# A minibinder against TonB from Muribaculum intestinale

The starting design was a 64-residue minibinder with two helices and two strands, set against the energy transducer TonB.

Target: MQEDVKADASDEVCLAPDKPAQYPGGEVAMMRWIAANLRYPPVAYENKIQGRVVLQIEISATGEVDKVNVIRDAAPHLNAEAVRVAKKMKGWVPGTYNGRPVRTKMNLPITFKL

Starting design: GMTPEEREMVREYREFMPGASDEEIARELRRNGYQIIRMRVRRDANGVQVPTITVDQRPPPPAQ

Predicted complex (target, then binder):
């Protein structure tokens, strides 16, 4: 009889990892990748729509971005572009806790201005 | 040569392509649609460093 079944939430977000998730090649490589992939959406540009989107992304224990939430929205086209680019980011080095890879989250603020 | 608009953008973008010539920077601006993308790492309320990105879309220079 199993009376003490405990759900182990090993895939839950680790809120205080020893090391955060890191983009391969660091901040310079991340900036270059974003510059090559993130575009001001044409409809937003044509209509002079600006704004700041804040995403919360989850980076799995295998380094995949598999959940992207808009926690501050701006405008539909800006939100959609930010989400599209975040989901395309590949090859993250996952965060760690006690030497083991863990799921982590981070905020990613993106400001679109003219 | 470069237009005055391109020269100004090259000057602003130079810190993000250290070692690149002005012509290389101008070529990158033309390729990316004249966006100046800045990234700063900022510390959030929990002390976690967070990349913060600004996409500054500039008008393309006039055609020809």
């Amino acid at each position: 009889m199993q009376e003490d079944v405990k759900a182990d939430a090993s895939d839950e977000v680790c809120l205080a990892p020893d090391k955060p998730a890191q983009y391969p090649g660091g901040e310079v490589a991340m900036m270059r990748w974003i510059a090559a992939n993130l575009r001001y959406p044409p409809v937003a540009y044509e209509n002079k729509i600006q704004g700041r989107v804040v995403l919360q992304i989850e980076i799995s224990a295998t380094g995949e971005v598999d959940k992207v939430n808009v926690i501050r929205d701006a405008a539909p086209h800006l939100n959609a572009e930010a989400v599209r680019v975040a989901k395309k980011m590949k090859g993250w080095v996952p965060g760690t806790y006690n030497g083991r890879p863990v799921r982590t989250k981070m905020n990613l603020p993106i400001t679109f201005k003219l | 040569g470069m237009t005055p608009e391109e020269r100004e953008m090259v000057r602003e973008y130079r810190e993000f392509m250290p070692g690149a010539s002005d012509e290389e920077i101008a070529r990158e601006l033309r390729r990316n649609g004249y966006q100046i993308i800045r990234m700063r790492v900022r510390r959030d309320a929990n002390g976690v460093q967070v990349p913060t990105i600004t996409v500054d879309q500039r008008p393309p220079p006039p055609a020809q």

The binder's second strand paired with the target's strand from P109 to K113, while its first strand lay against the target's helix around M31 and the loop beyond. All structures and shifts in binding here were computed, not measured. Each mutant was made from, and compared with, the best design so far, called the reference.

## 1. I53K

In the binder's second strand, I53 packed against target I34, L108 and I110, and its backbone hydrogen-bonded to P109 and T111. I53K left the predicted hold on the target far looser than the starting design's. No reliable pose emerged, probably because burying a charge among nonpolar side chains is costly.

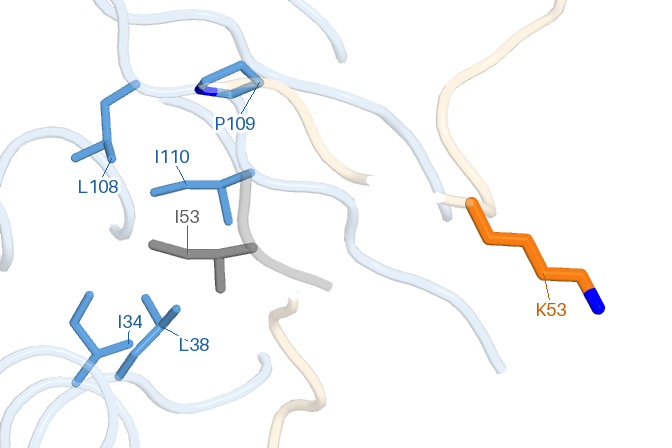
I53K overlaid on the reference pose, with the old side chain gray, the new one orange and target I34, L38, L108, P109 and I110 blue. Dashes in these pictures mark polar contacts in a single prediction; a bond that most other predictions lack is treated as absent in the text.

## 2. R58Y

Binder R58, in the loop after the second strand, only grazed target Y45. Predicted binding strength for R58Y was far below the reference's. The mutant could not be placed with confidence, which so faint a contact did not explain.

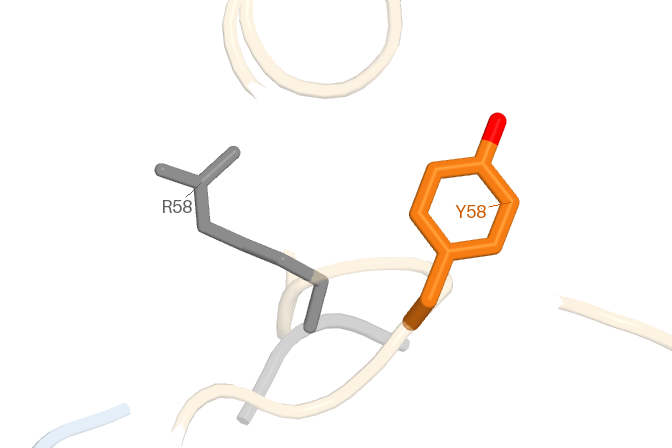
R58Y overlaid on the reference pose, with no target residue near enough to draw.

## 3. I37V

In the binder's first strand, I37 rested on target I34 and A35. The takeaway for I37V was that predicted binding held steady. The shorter valine kept A35 but lost I34, suggesting that this contact was dispensable.

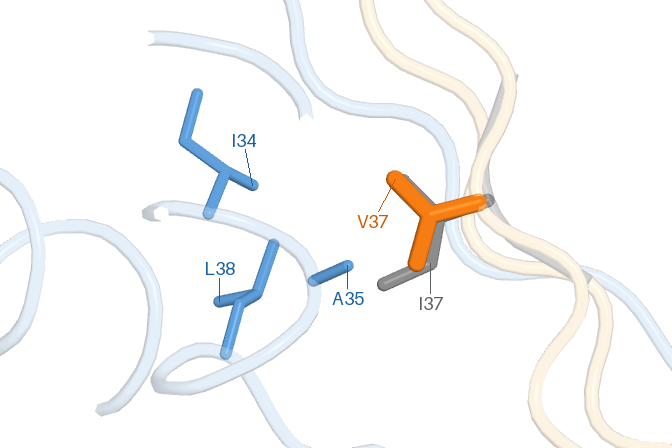
I37V beside target I34, A35 and L38.

## 4. I53W

This change put the largest aromatic side chain where binder I53 met target I34, L108 and I110. In the model, I53W made the binder much worse at binding. No dependable pose was found. Tryptophan is hydrophobic, but was probably too bulky for the space.

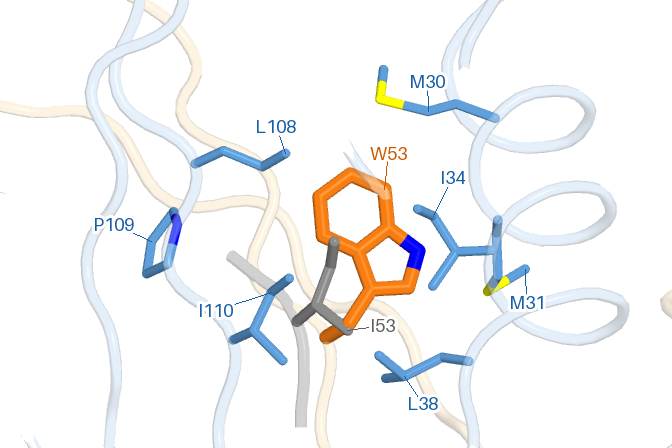
I53W among target M30, I34, L38, L108 and I110.

## 5. V55E

Binder V55, in the second strand, lay against target L38 and F112 and made backbone hydrogen bonds with T111 and K113. With V55E, computed binding dropped sharply, and the pose became uncertain. A carboxylate likely could not replace a nonpolar, strand-favoring side chain on this greasy patch.

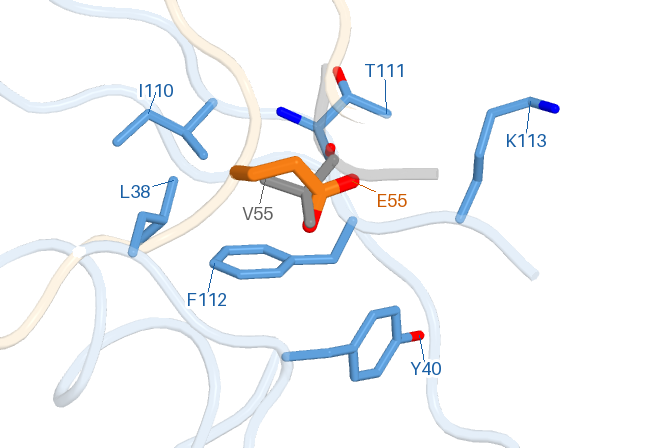
V55E overlaid on the reference pose near target L38, Y40 and F112.

## 6. Q35W

From the binder's first strand, Q35 hydrogen-bonded to the backbone of target L38 and Y40 and leaned on R39. Q35W left the modelled grip far looser, with no trustworthy pose. Glutamine's amide can both donate and accept hydrogen bonds, a pairing that the bulky indole presumably could not reproduce.

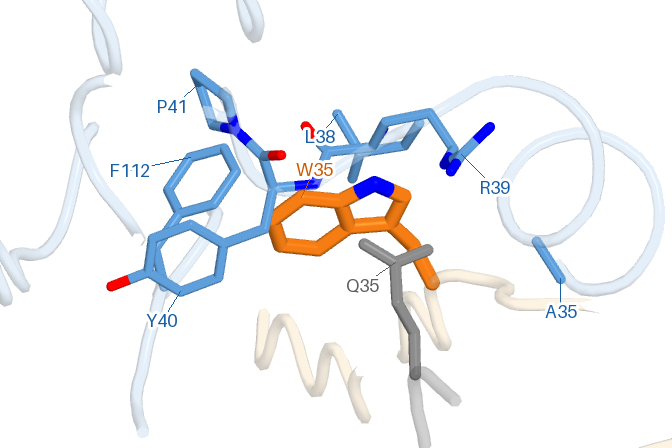
Q35W overlaid on the reference pose near target L38, R39 and Y40.

## 7. P51A

Binder P51, early in the second strand, sat against target M30 and L108. Predicted binding strength for P51A was far higher, and the mutant became the reference.

A51 gave up that packing but formed a backbone hydrogen bond with target N107. Proline has no backbone NH, so replacing it probably let the strands pair further. Binder V48 also reached target K105, Q49 reached P20, and V41 hydrogen-bonded through its backbone to E27, although I53 lost L108.

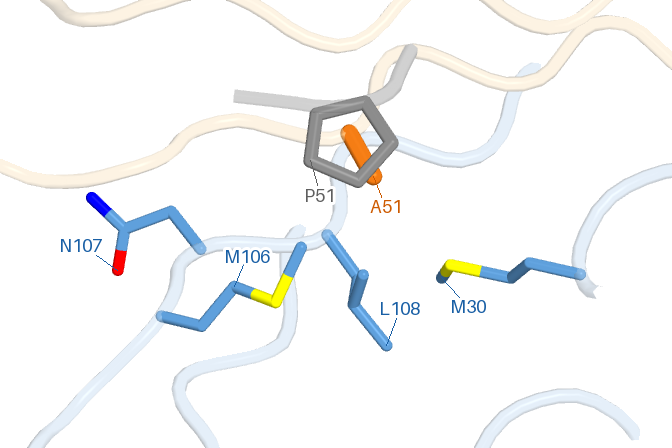
P51A beside target M30, M106, N107 and L108.

## 8. D44S

At the end of the binder's first strand, D44 brushed target N107. The upshot for D44S was no real shift in predicted binding, and it was not kept. Serine made no lasting target contact, and binder V48 left target K105; neither contact seemed to matter much.

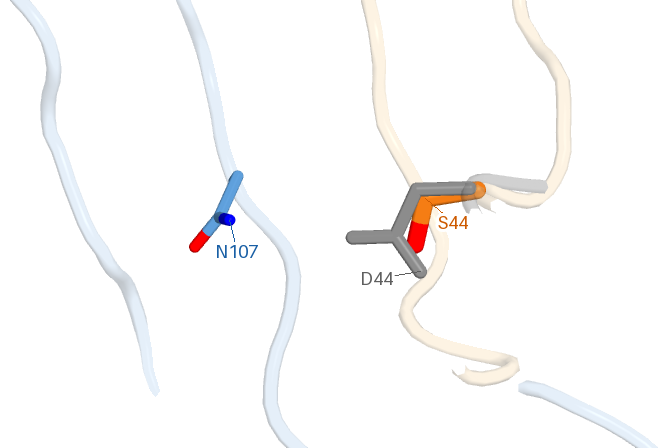
D44S near target N107.

## 9. G33W

G33, in the binder loop before the first strand, had no steady contact with the target. In the model, G33W bound far worse than the reference.

Tryptophan found no partner either. Binder V41 and Q49 lost hydrogen bonds to target E27 and A21, and binder D56 lost its salt bridge to K113. The turn may have needed backbone angles that glycine adopts most easily.

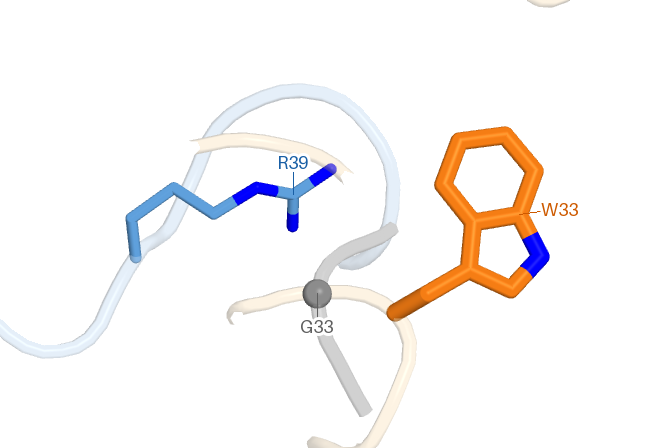
G33W near target R39.

## 10. Q57Y

Closing the binder's second strand, Q57 packed against target Y40, Y45 and L114, with a backbone hydrogen bond to K113. With Q57Y, computed binding went down. Tyrosine kept those partners, but binder T54 and D56 stopped packing against K113, so the ring may have nudged the strand out of place.

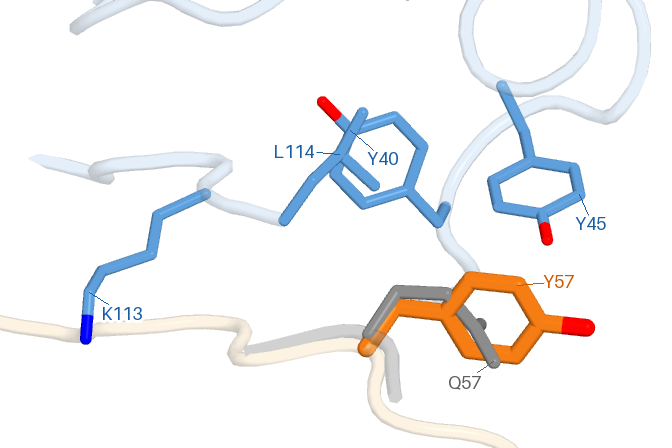
Q57Y among target Y40, Y45, K113 and L114.

## 11. I37F

In the current reference, binder I37 packed only against target A35. I37F left the predicted hold about as it was, and was not kept.

The ring spread over target M31, A35 and L38, but binder Q35 and V41 lost hydrogen bonds to L38 and E27. Gains and losses may have cancelled. With I37V, this suggested a position tolerant of different nonpolar sizes.

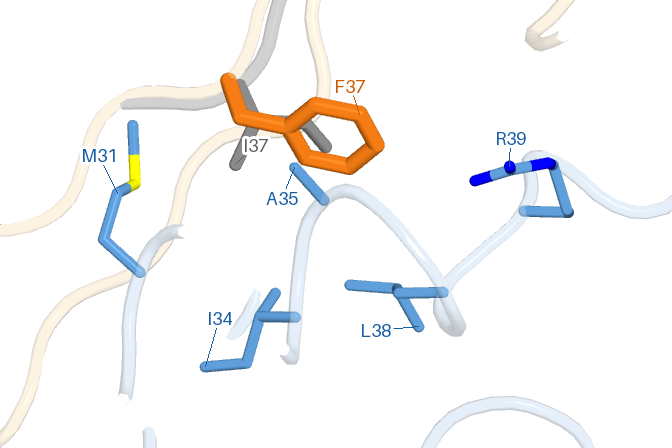
I37F beside target M31, A35 and L38.

## 12. A51E

Binder A51 paired through its backbone with target N107. Predicted binding strength for A51E was lower than the reference's.

Glutamate lost that bond and only skimmed target P109. Binder V50 moved onto target M30 and L108, and I37 onto L38, while the V41, V48 and Q49 contacts gained with alanine disappeared. A backbone NH was apparently not enough; the side chain probably also had to be small or uncharged.

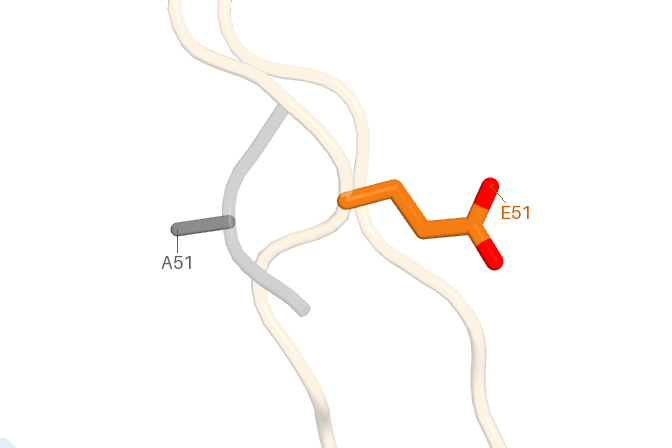
A51E with the old binder overlaid on the new pose and no target residue near enough to draw.

## 13. E28L

E28, in the binder's second helix, had no lasting contact with the target. The takeaway for E28L was that predicted binding improved, and it joined P51A in the reference.

Leucine settled on target A35 and A36, small nonpolar residues that likely suited it better than a carboxylate. Binder M17 and P18 also reached target R32 and V28, and binder N32 hydrogen-bonded to the backbone of A35.

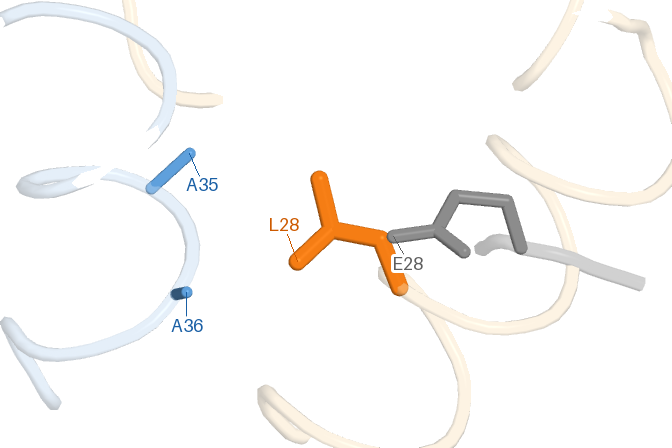
E28L beside target A35 and A36.

## 14. I53Q

Binder I53 now packed between target I34 and I110, its backbone still paired with P109 and T111. In the model, I53Q left the binder much worse at binding, with no convincing pose. Even an uncharged polar group seemed poorly suited to this hydrophobic site.

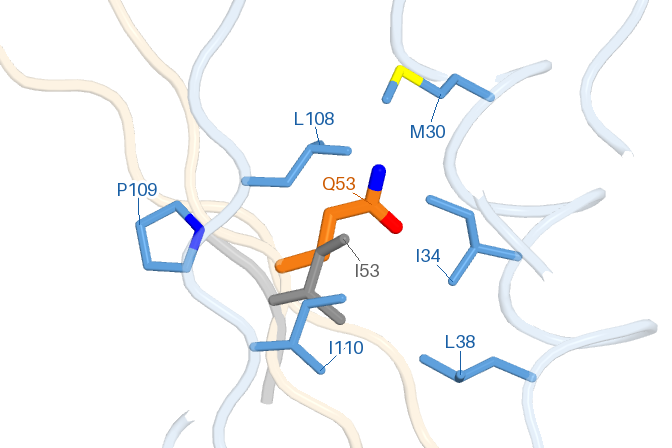
I53Q overlaid on the reference pose among target I34, L38, L108 and I110.

## 15. F16E

F16, in the binder's first helix, lay on target M31. With F16E, computed binding went up, and the change was carried forward with P51A and E28L.

Glutamate itself hardly touched M31. Instead, binder M17 reached target A35, the G19 backbone hydrogen-bonded to R32, and binder N32 packed against R39. The contacts of binder P18 with target V28, L28 with A36 and V41's backbone with E27 were lost. Removing the ring may have let the neighboring loop settle differently.

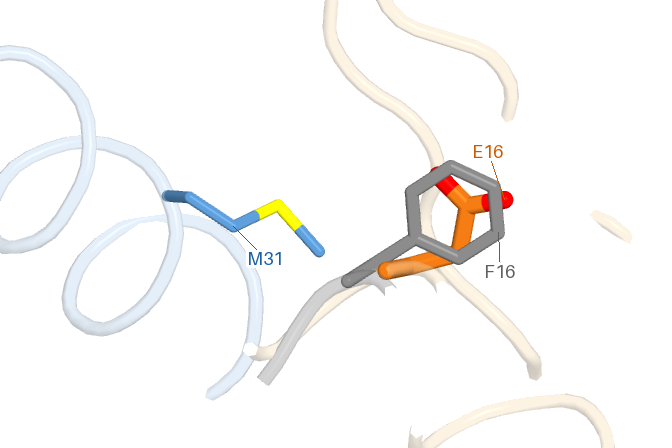
F16E near target M31.

## 16. M39I

Binder M39, in the first strand, stretched across target E27, M30 and M31. M39I left the predicted hold looser than the reference's.

Isoleucine traded E27 for I34. Binder M17 slid from target A35 to M31, I37 left M31, and G19 lost its bond to R32. Methionine's flexible, unbranched chain probably followed the helix better.

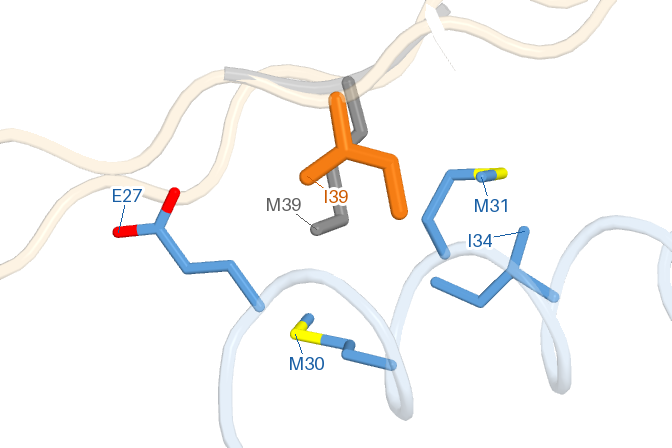
M39I beside target E27, M30, M31 and I34.

## 17. I53T

This change put a smaller, branched, hydroxyl-bearing residue where binder I53 met target I34 and I110. Predicted binding strength for I53T was lower than the reference's.

Threonine kept the backbone bonds to target P109 and T111 but lost the packing, and binder M17 and G19 let go of A35 and R32. Its strand-friendly shape may explain why it cost less than lysine, tryptophan or glutamine.

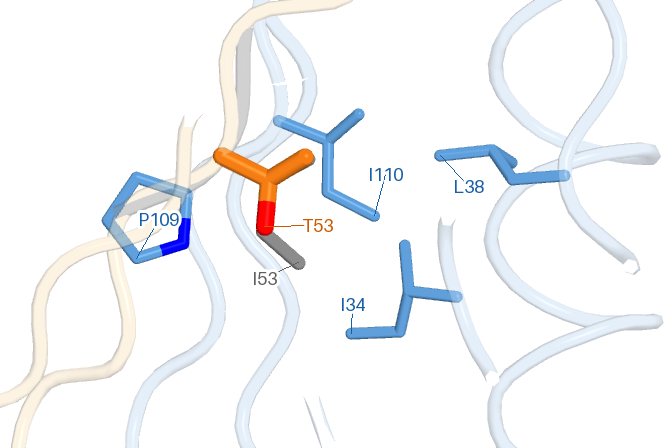
I53T near target I34, L38, P109 and I110.

## 18. V41E

In the binder's first strand, V41 packed against target E27. The upshot for V41E was that predicted binding deteriorated sharply.

Glutamate scarcely met E27, probably because the like charges repelled. Binder M17, G19 and N32 lost their contacts with target A35, R32 and R39, and new packing against target M31, L108 and T111 did not appear to compensate.

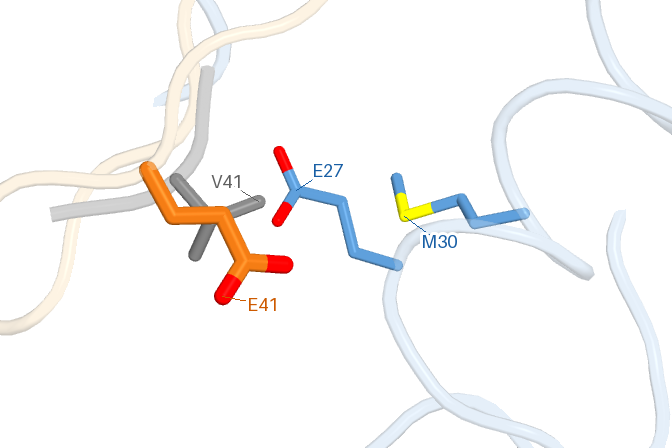
V41E near target E27 and M30.

## 19. N32Y

Binder N32, in the second helix, hydrogen-bonded to the backbone of target A35 and packed against R39. In the model, N32Y bound neither better nor worse, and it was not kept.

Tyrosine retained R39, packed against A36 and bonded to that residue's backbone instead, while binder M17 gained target M31. It looked like an even exchange.

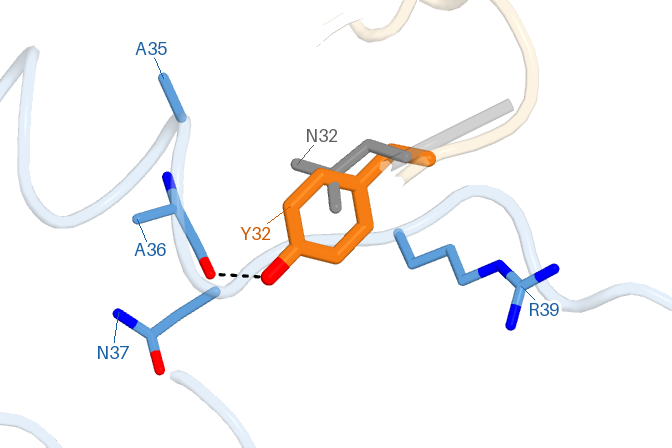
N32Y beside target A35, A36 and R39.

## What the target wants

The best design was F16E/E28L/P51A, which had a confidently modelled interface and was predicted to bind far better than the start.

Final design: GMTPEEREMVREYREEMPGASDEEIARLLRRNGYQIIRMRVRRDANGVQVATITVDQRPPPPAQ

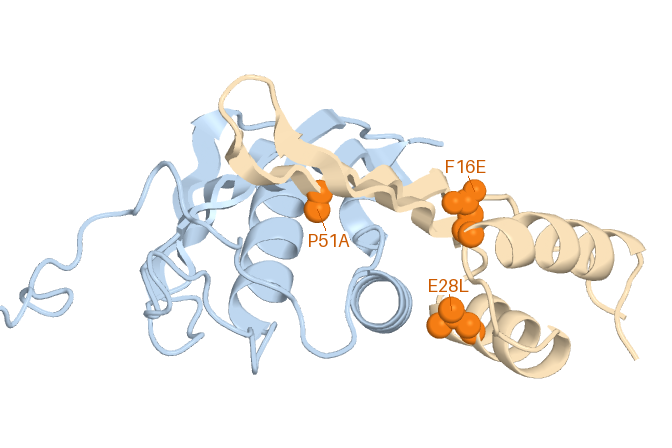
The final complex, with the target pale blue, the binder pale orange and the side chains of F16E/E28L/P51A as orange spheres.

The predictions favored a binder strand paired with the target from N107 to K113, with alanine at binder position 51 rather than proline or glutamate. Along it, compact nonpolar side chains suited the target best: binder I53 against target I34 and I110, and V55 against L38, Y40 and F112. Binder D56 supplied a salt bridge to K113, and glutamine was preferred to tyrosine at 57.

Facing the target's helix and adjoining loop, the predictions favored the binder's Q35 amide, flexible M39, uncharged V41 and nonpolar L28, with glutamate over phenylalanine at 16. Binder positions 32, 37 and 44 tolerated the changes tried.

The predictions argued against polar or oversized side chains at binder position 53, acids at 41 and 55, and tryptophan at 35. They also favored keeping binder G33 and R58, although neither had much contact with the target.